# Reshaping a minibinder against RuvC, swap by swap

Target, the Holliday junction resolvase RuvC from Bacillota: MFDYYLDLSSTNSGVVLVGEKVIYITSWNFSKFKKKSKIKVEWQIEKMRYISTYINDFIKKYPPKSFTAEGIFIKKEFLASSETLMKVHGMVIEKFINYPIKYIPPANIKKNITGKGNASKELVRQNICKKLNIQGINYDEADALALMLTDKNLSEFQSLEKQIIYLEEKND

Starting binder, 69 residues: QDDEFLARLLLGYELMKLIQKRGEAILEEDDGDDDEDSEKKYEEYAQKAIKAFREFLAKIEEIVKEENQ

The predicted pose of the binder on its target:
């Protein structure tokens, strides 16, 4: 059973799973979706089906016990491009509806990790790498780890004696 | 099938719009020294919205089960 920490995106999501003795780090790469319809509404629905199936298959392999994500804050000029992201969040909430779900404001995450609520992505990633003594993570994975450390507190993490493992993404 | 998937997708989208809109309002009220209070209010609102969504999904499942008998 795994606590899920997700930096959700309609293209590439950062994924961290916390189990009893292991922490898995991976990404969900949705950019491989190929639209079939020329009609926007239709291919958007097909994309959501693609993402839904992808996540369902992953959950079968890694049974969940909770889900935590970053809250969404969208500028007016980007509302149209945010529709798909909000649909992904709603879809995942529906899949986890019978488990504990938590949403954390982005400023709180950055403040917890770096001491600054307006920290850059690179500063967050550098702090995560230093705190966990790891390297080779992308920004999406770093954001998912930041969620985990914010929820579980660094002191609790260090006392858990868990092995960190990078999962290989299966393609095709 | 397709209608059920679309209904769940649209309900989830409306949930996220409510959460995003309320989160924006709560954080705009924050004057910097009440970060913990604003975080707690945001979490409480998100949990209320998720609970309402759970209740709606349960009703949809009842309707789908009756139609599939």
């Amino acid at each position: 059973m795994f606590d899920y920490y997700l930096d959700l995106s309609s293209t590439n999501s950062g994924v961290v799973l916390v189990g009893e003795k292991v922490i898995y780090i991976t990404s969900w790469n949705f950019s491989k979706f190929k639209k079939k319809s020329k009609i926007k509404v239709e291919w958007q629905i097909e994309k959501m089906r693609y993402i839904s199936t992808y996540i369902n298959d992953f959950i079968k392999k890694y049974p969940p016990k909770s889900f935590t994500a970053e809250g969404i804050f969208i500028k007016k000029e980007f509302l149209a491009s945010s529709e798909t992201l909000m649909k992904v969040h709603g879809m995942v909430i529906e899949k986890f509806i019978n488990y504990p779900i938590k949403y954390i404001p982005p400023a709180n995450i950055k403040k917890n990790i770096t001491g600054k609520g307006n920290a850059s992505k690179e500063l967050v990633r550098q702090n995560i790498c230093k705190k966990l003594n790891i390297q080779g993570i992308n920004y999406d994975e770093a954001d998912a780890l930041a969620l985990m450390l914010t929820d579980k507190n660094l002191s609790e993490f260090q006392s858990l004696e868990k092995q960190i493992i990078y999962l290989e993404e299966k393609n095709d | 099938q397709d209608d059920e998937f679309l209904a769940r997708l649209l309900l989830g989208y409306e949930l996220m719009k409510l959460i995003q809109k309320r989160g924006e309002a709560i954080l705009e009220e924050d004057d910097g020294d009440d970060d913990e209070d604003s975080e707690k209010k945001y979490e409480e609102y998100a949990q209320k919205a998720i609970k309402a969504f759970r209740e709606f999904l349960a009703k949809i499942e009842e309707i789908v089960k009756e139609e599939n008998q």

The site combined a largely helical surface of the target (I45, M48, R49 and E83 through I97) with a loop (I72 to K75) and the stretch from I101 to K111. The binder lay across it with two helices. All structures and binding effects here were computed by a model, not measured. Each variant was built on the best design so far, called the reference.

## 1. E24W

Binder E24, on helix 1, only grazed target F73 and I74. Tryptophan scored level with the reference and was not kept. It settled against target I74 and K75, but covering that part of the loop apparently offered no net benefit.

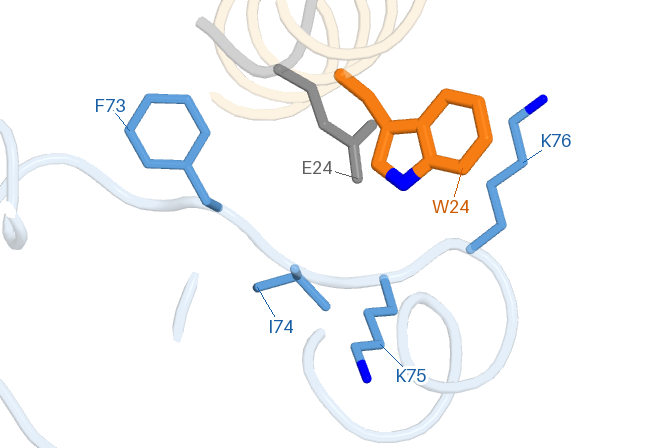
E24W beside target F73, I74, K75 and K76, with the old side chain gray, the new one orange and the target blue. Only one of the repeated predictions is pictured each time, with dashes for its possible hydrogen bonds; the discussion ignores those that don't recur across predictions.

## 2. R8Q, Y13M

On helix 1, R8 formed a salt bridge with target E94, and Y13 lay against target E83, M86 and K87. Computed binding went down sharply, and the pair was dropped. The binder could no longer be placed reliably. Losing the charge pair, the broad aromatic ring or both may have been responsible.

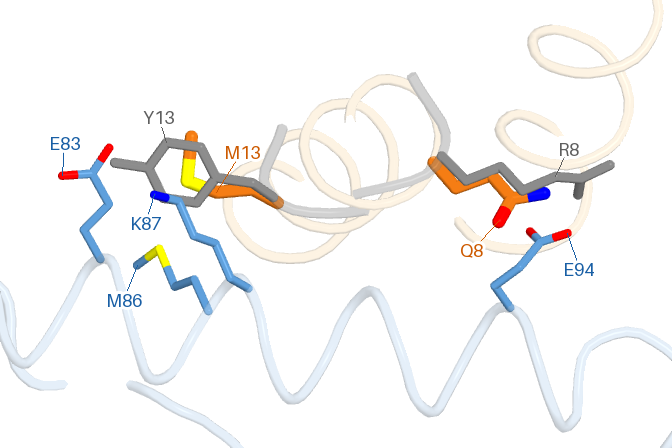
Y13M and R8Q with target E83, M86, K87 and E94.

## 3. F5Q, Y13R, G23T

Binder F5 covered target M48, R49 and S52, Y13 rested on target E83, M86 and K87, and G23 brushed target F73. This variant scored far below the reference and was discarded. No dependable binding mode emerged. Plausibly, polar side chains could not replace the two rings, and arginine was unwelcome near target K87.

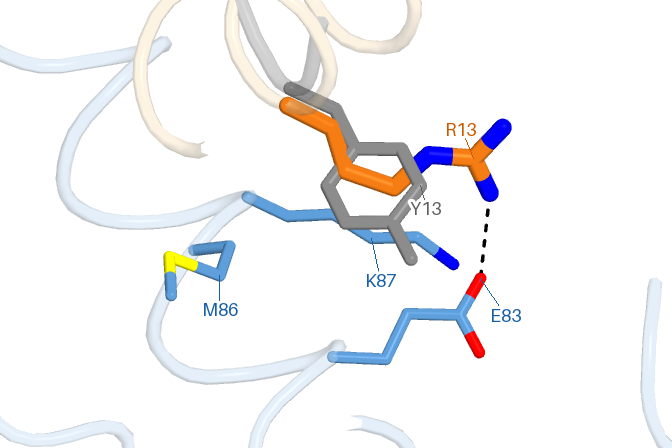
Y13R with target E83, M86 and K87.

## 4. K17E, L27V, L57I

Binder K17 touched target M86, L27 met target F73, and L57 on helix 2 reached target E94 and I97. The trio came out behind in the prediction, so the reference stayed. V27 still met F73, but E17 only skimmed target L79 and M86, and I57 had no lasting contact. Those losses may have outweighed the contacts gained by binder Q20, F53 and R54.

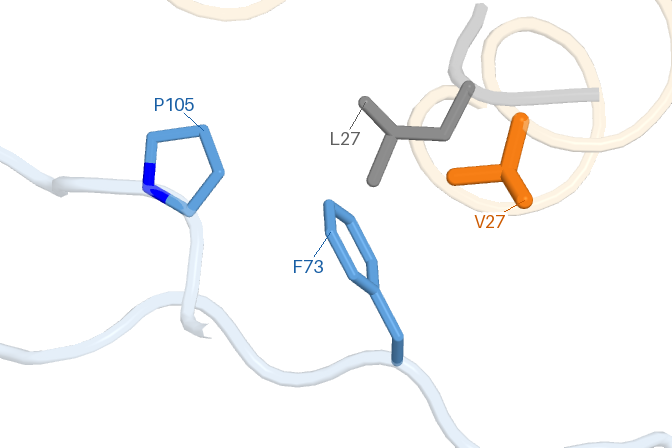
L27V with target F73 and P105.

## 5. L6W

Binder L6 sat against target I45. The swap was predicted to destabilize the complex and was not kept. Tryptophan still touched I45, while binder L9 gained target M91 and L57 lost target E94. The bulkier ring may have shifted the binder, though the contacts gave no clear explanation.

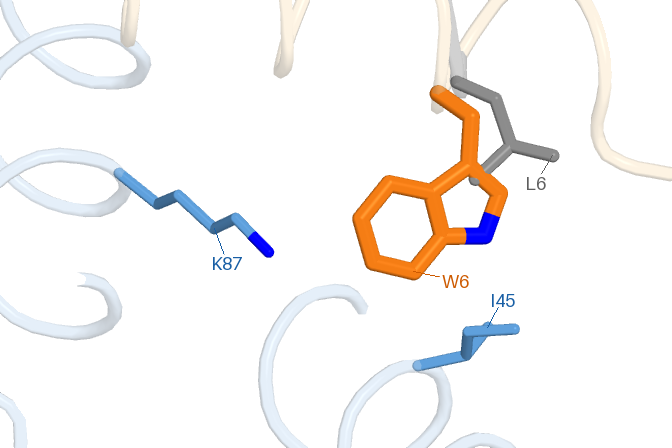
L6W with target I45 and K87.

## 6. F5L, L6R, L57M

Binder F5 and L6 covered the target patch of I45, M48, R49 and S52, while L57 touched target E94 and I97. Computed binding fell steeply, and the swaps were dropped. There was no trustworthy complex to inspect. A smaller residue at 5 and a charge beside nonpolar I45 were both plausible causes.

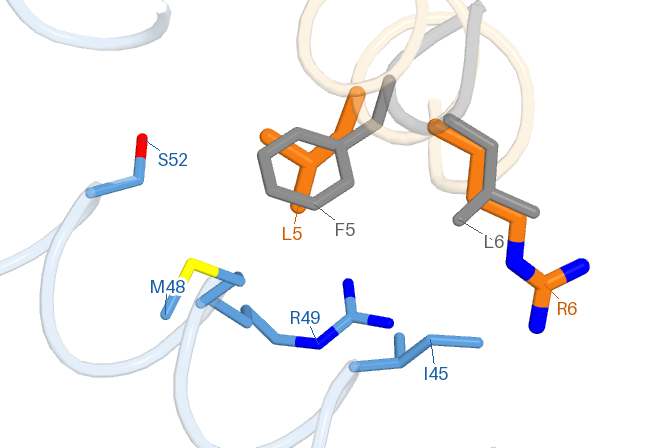
F5L and L6R with target I45, M48, R49 and S52.

## 7. F5V, K17Y, R54V

Binder F5 lay on target M48, R49 and S52, and K17 on target M86. R54 leaned on target I97 and hydrogen-bonded to its backbone. The set was predicted to be very harmful and was discarded. The binder's placement became uncertain, as with both earlier F5 replacements. That suggested a need for the ring, although F5 was never swapped alone.

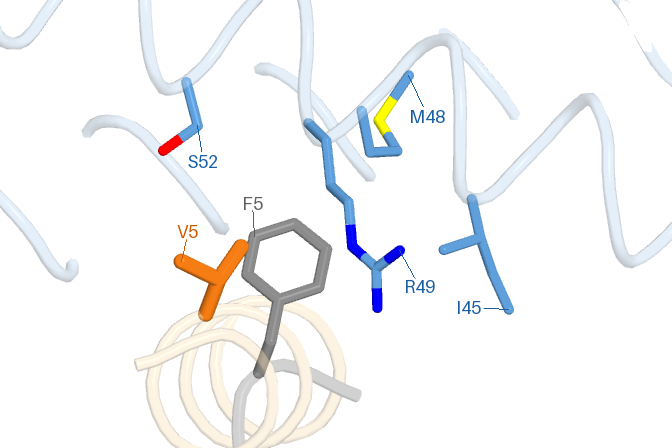
F5V with target I45, M48, R49 and S52.

## 8. Q20E, G23A, D35Y

Binder Q20 touched target I72, G23 grazed target F73, and D35 on helix 2 paired with target K111. Computed binding hardly moved, and the reference stood. E20 reached target I72 and I74, A23 met F73, and Y35 lay on target N108 and K111, its backbone hydrogen-bonding to N108. The added packing may simply have offset the lost salt bridge.

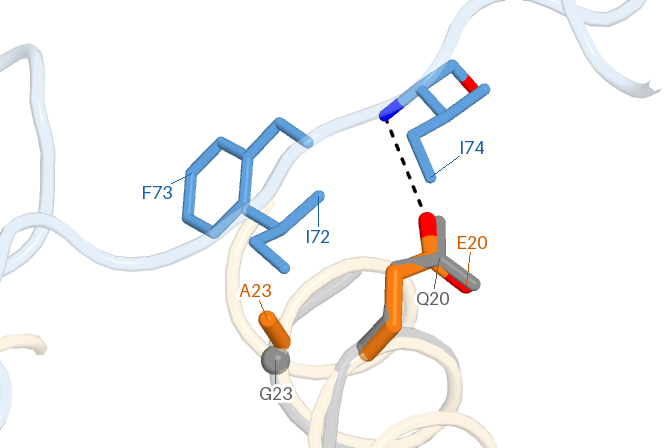
Q20E and G23A with target I72, F73 and I74.

## 9. D2N, L15S

On helix 1, D2 made a salt bridge with target R49, and L15 touched target I93. The pair was predicted to be harmless but was not adopted. N2 held R49 through a hydrogen bond, S15 made no regular contact, and binder L9 lost target K87. Neither the charge at 2 nor the leucine at 15 seemed essential.

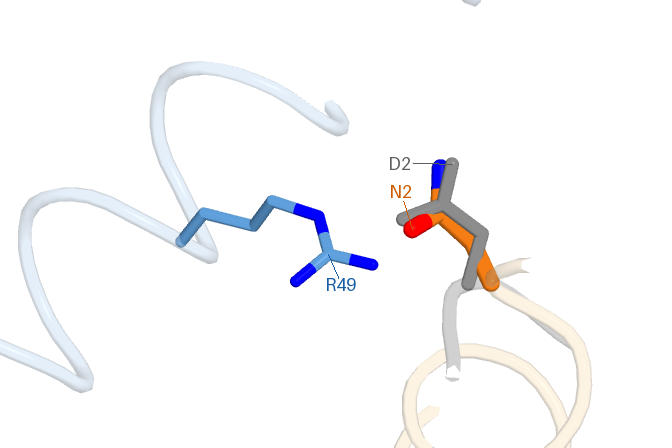
D2N with target R49.

## 10. Q20N

Binder Q20 rested against target I72. Asparagine scored above the reference and was carried forward. It hydrogen-bonded to the backbone of target I74 and nestled against I74 and M86, although binder K17 lost M86 and L57 lost target I97. Being one methylene shorter probably put the amide at a suitable distance from the loop backbone.

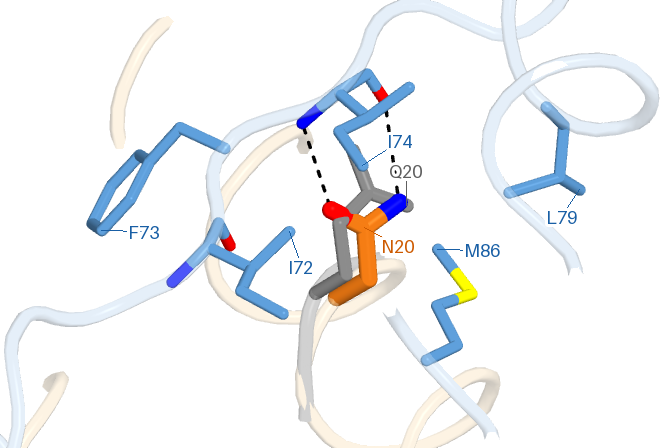
Q20N with target I72, F73, I74, L79 and M86.

## 11. E24L

Binder E24 now made only glancing contact with target I74, K75 and K76. Computed binding went up, making this the new reference. Leucine lay against target F73 and I74. It likely fitted that hydrophobic pair better than tryptophan, which had sat toward K75 without benefit.

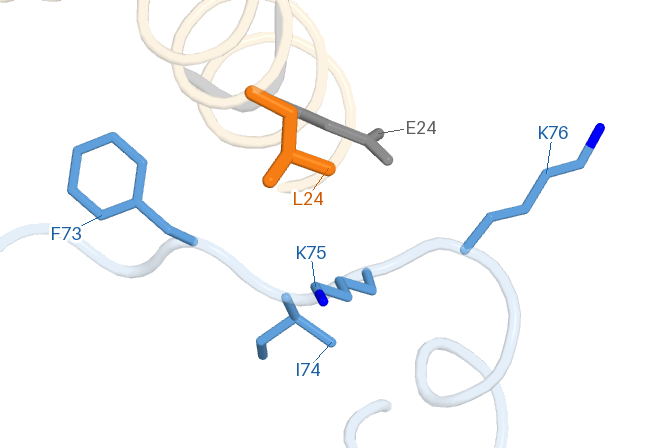
E24L with target F73, I74, K75 and K76.

## 12. L24I, F53V, R54N

Binder L24 covered target F73 and I74, F53 spanned target I93, E94 and I97, and R54 bonded to the I97 backbone. The variant scored below the reference and was set aside. I24 kept both partners and N54 touched I97 without the hydrogen bond, but V53 lost steady contact. Valine's short reach was a likely cause, though it was not isolated.

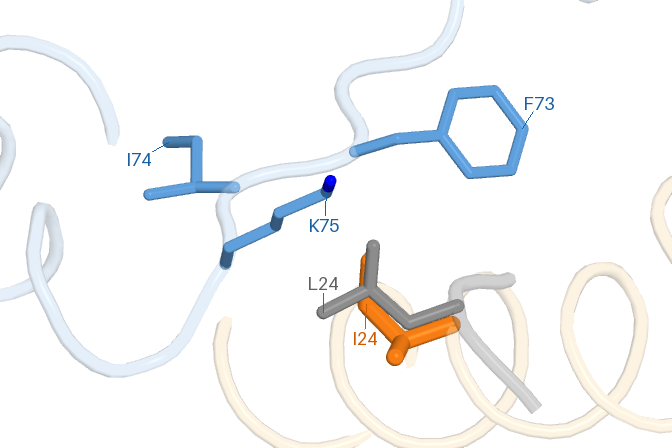
L24I with target F73, I74 and K75.

## 13. E39G, R54K

On helix 2, E39 touched and hydrogen-bonded to target N108, while R54 held the backbone of target I97. Together the swaps were predicted to stabilize the complex, and both were kept. G39 scarcely reached target P105 and N108, K54 lay on I97 without the bond, and binder R8 added packing against target E94. With hydrogen bonds lost, the contacts did not readily explain the gain.

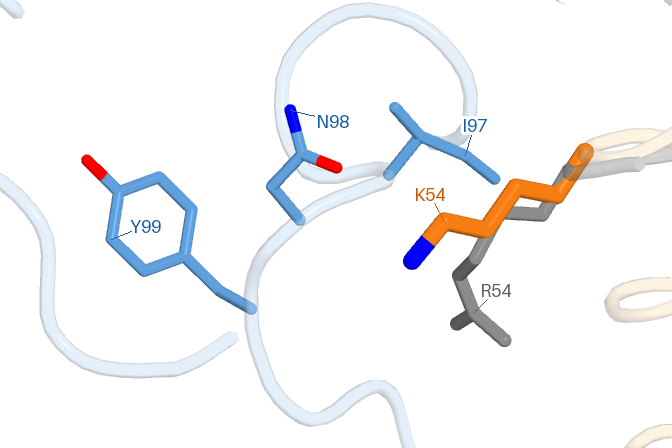
R54K with target I97, N98 and Y99.

## 14. Q1S, S38L, A46V

Binder Q1 and S38 had no stable partners, and A46 on helix 2 just reached target Y103. This variant came out ahead in the prediction and became the reference. V46 sat against Y103, S1 grazed target R49, and L38 made no lasting contact. Binder D35 also regained its salt bridge with target K111, and K54 hydrogen-bonded to target N98. Valine may have filled a gap beside the ring, but its share of the gain was unknown.

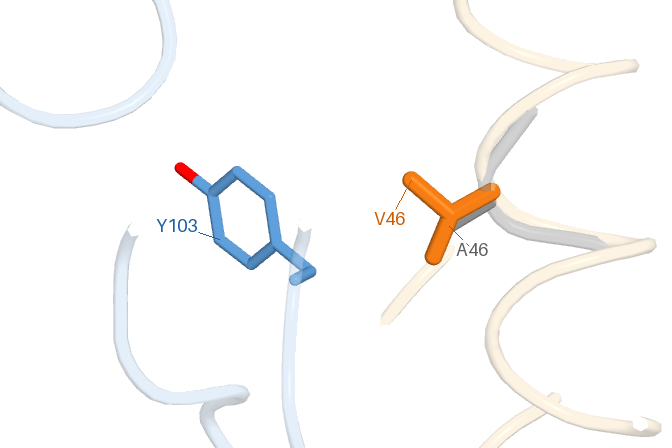
A46V with target Y103.

## 15. D30V, D35Y, K51A

Binder D35 paired with target K111 and bonded through its backbone to target N108. D30 in the loop and K51 on helix 2 had no regular partners. The combination was predicted to be helpful and was retained. Y35 kept the backbone bond and spread over target A107, K111 and G117, while binder Y42 gained a hydrogen bond to the target I72 backbone. V30 and A51 stayed unengaged. Broader packing perhaps helped, but D35Y had also appeared in level-scoring variant 8, so it could not take the credit alone.

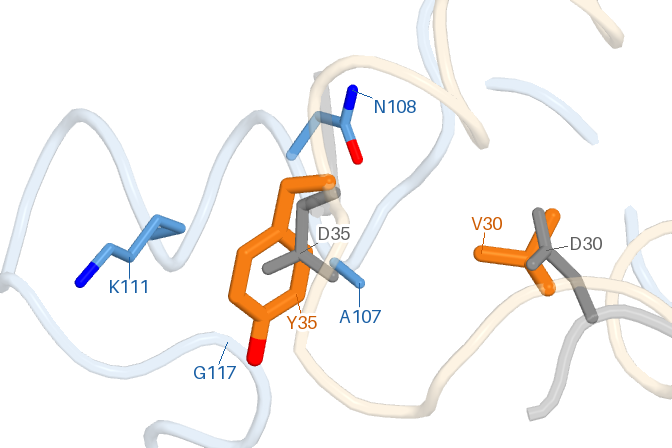
D35Y and D30V with target A107, N108, K111 and G117.

## 16. Y35H, E43Y

Binder Y35 covered target A107, K111 and G117, while E43 lay along target K102 and bonded to the Y103 backbone. The prediction was essentially unchanged, and the reference stayed. H35 lost only G117, Y43 kept K102 without the hydrogen bond, and binder L57 regained target I97. A smaller ring seemed adequate at 35.

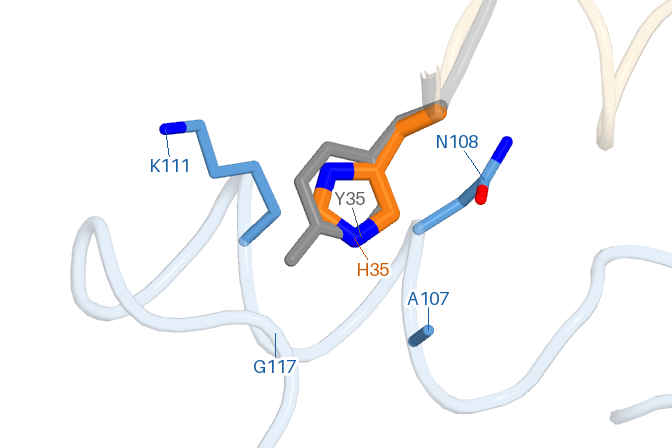
Y35H with target A107, N108, K111 and G117.

## 17. E43S

Binder E43, which touched target K102 and bonded to the Y103 backbone, was swapped alone. Serine scored about even with the reference and was not adopted. It made no persistent contact, and binder Y42 lost its bond to target I72. These hydrogen bonds apparently added little, perhaps because water could satisfy the same groups.

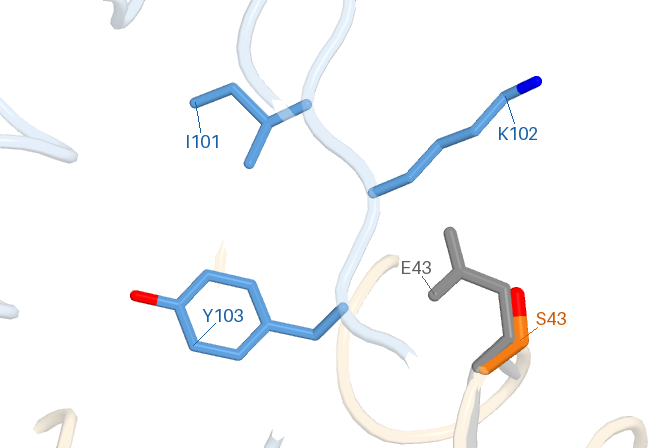
E43S with target I101, K102 and Y103.

## The best design and what the predictions favored

Variant 15 was the best overall. It scored far above the start, with a confidently predicted interface, and carried Q1S, Q20N, E24L, D30V, D35Y, S38L, E39G, A46V, K51A and R54K.

Final sequence: SDDEFLARLLLGYELMKLINKRGLAILEEVDGDDYEDLGKKYEEYVQKAIAAFKEFLAKIEEIVKEENQ

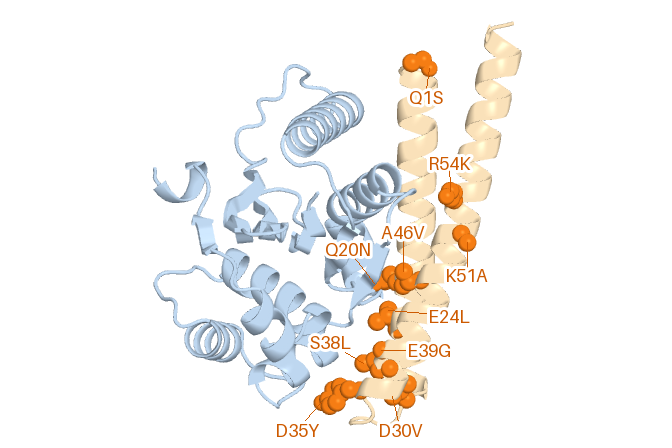
The final complex, with the target pale blue, the binder pale orange and the changed side chains as orange spheres.

The predictions favored a mostly hydrophobic face with well-placed polar groups. The cleanest evidence came at the target's I72 to I74 loop, which preferred a short amide at binder position 20 to bond with its backbone and a leucine at 24 against F73.

Evidence from grouped swaps supported aromatic rings at binder 5 (on target M48 and R49), 13 (on M86 and K87) and 53 (on I93 and E94), and possibly arginine at 8 opposite E94. Valine at 46 and a ring at 35 accompanied gains. Binder L9, M16, Y42 and I50 also carried the modelled interface but were never varied, whereas 2, 15 and 43 tolerated change.

The predictions argued against tryptophan at binder position 6 and against combinations that removed the rings at 5, 13 or 53. They favored side chains sized to their patch of the target over extra bulk or extra hydrogen bonds alone.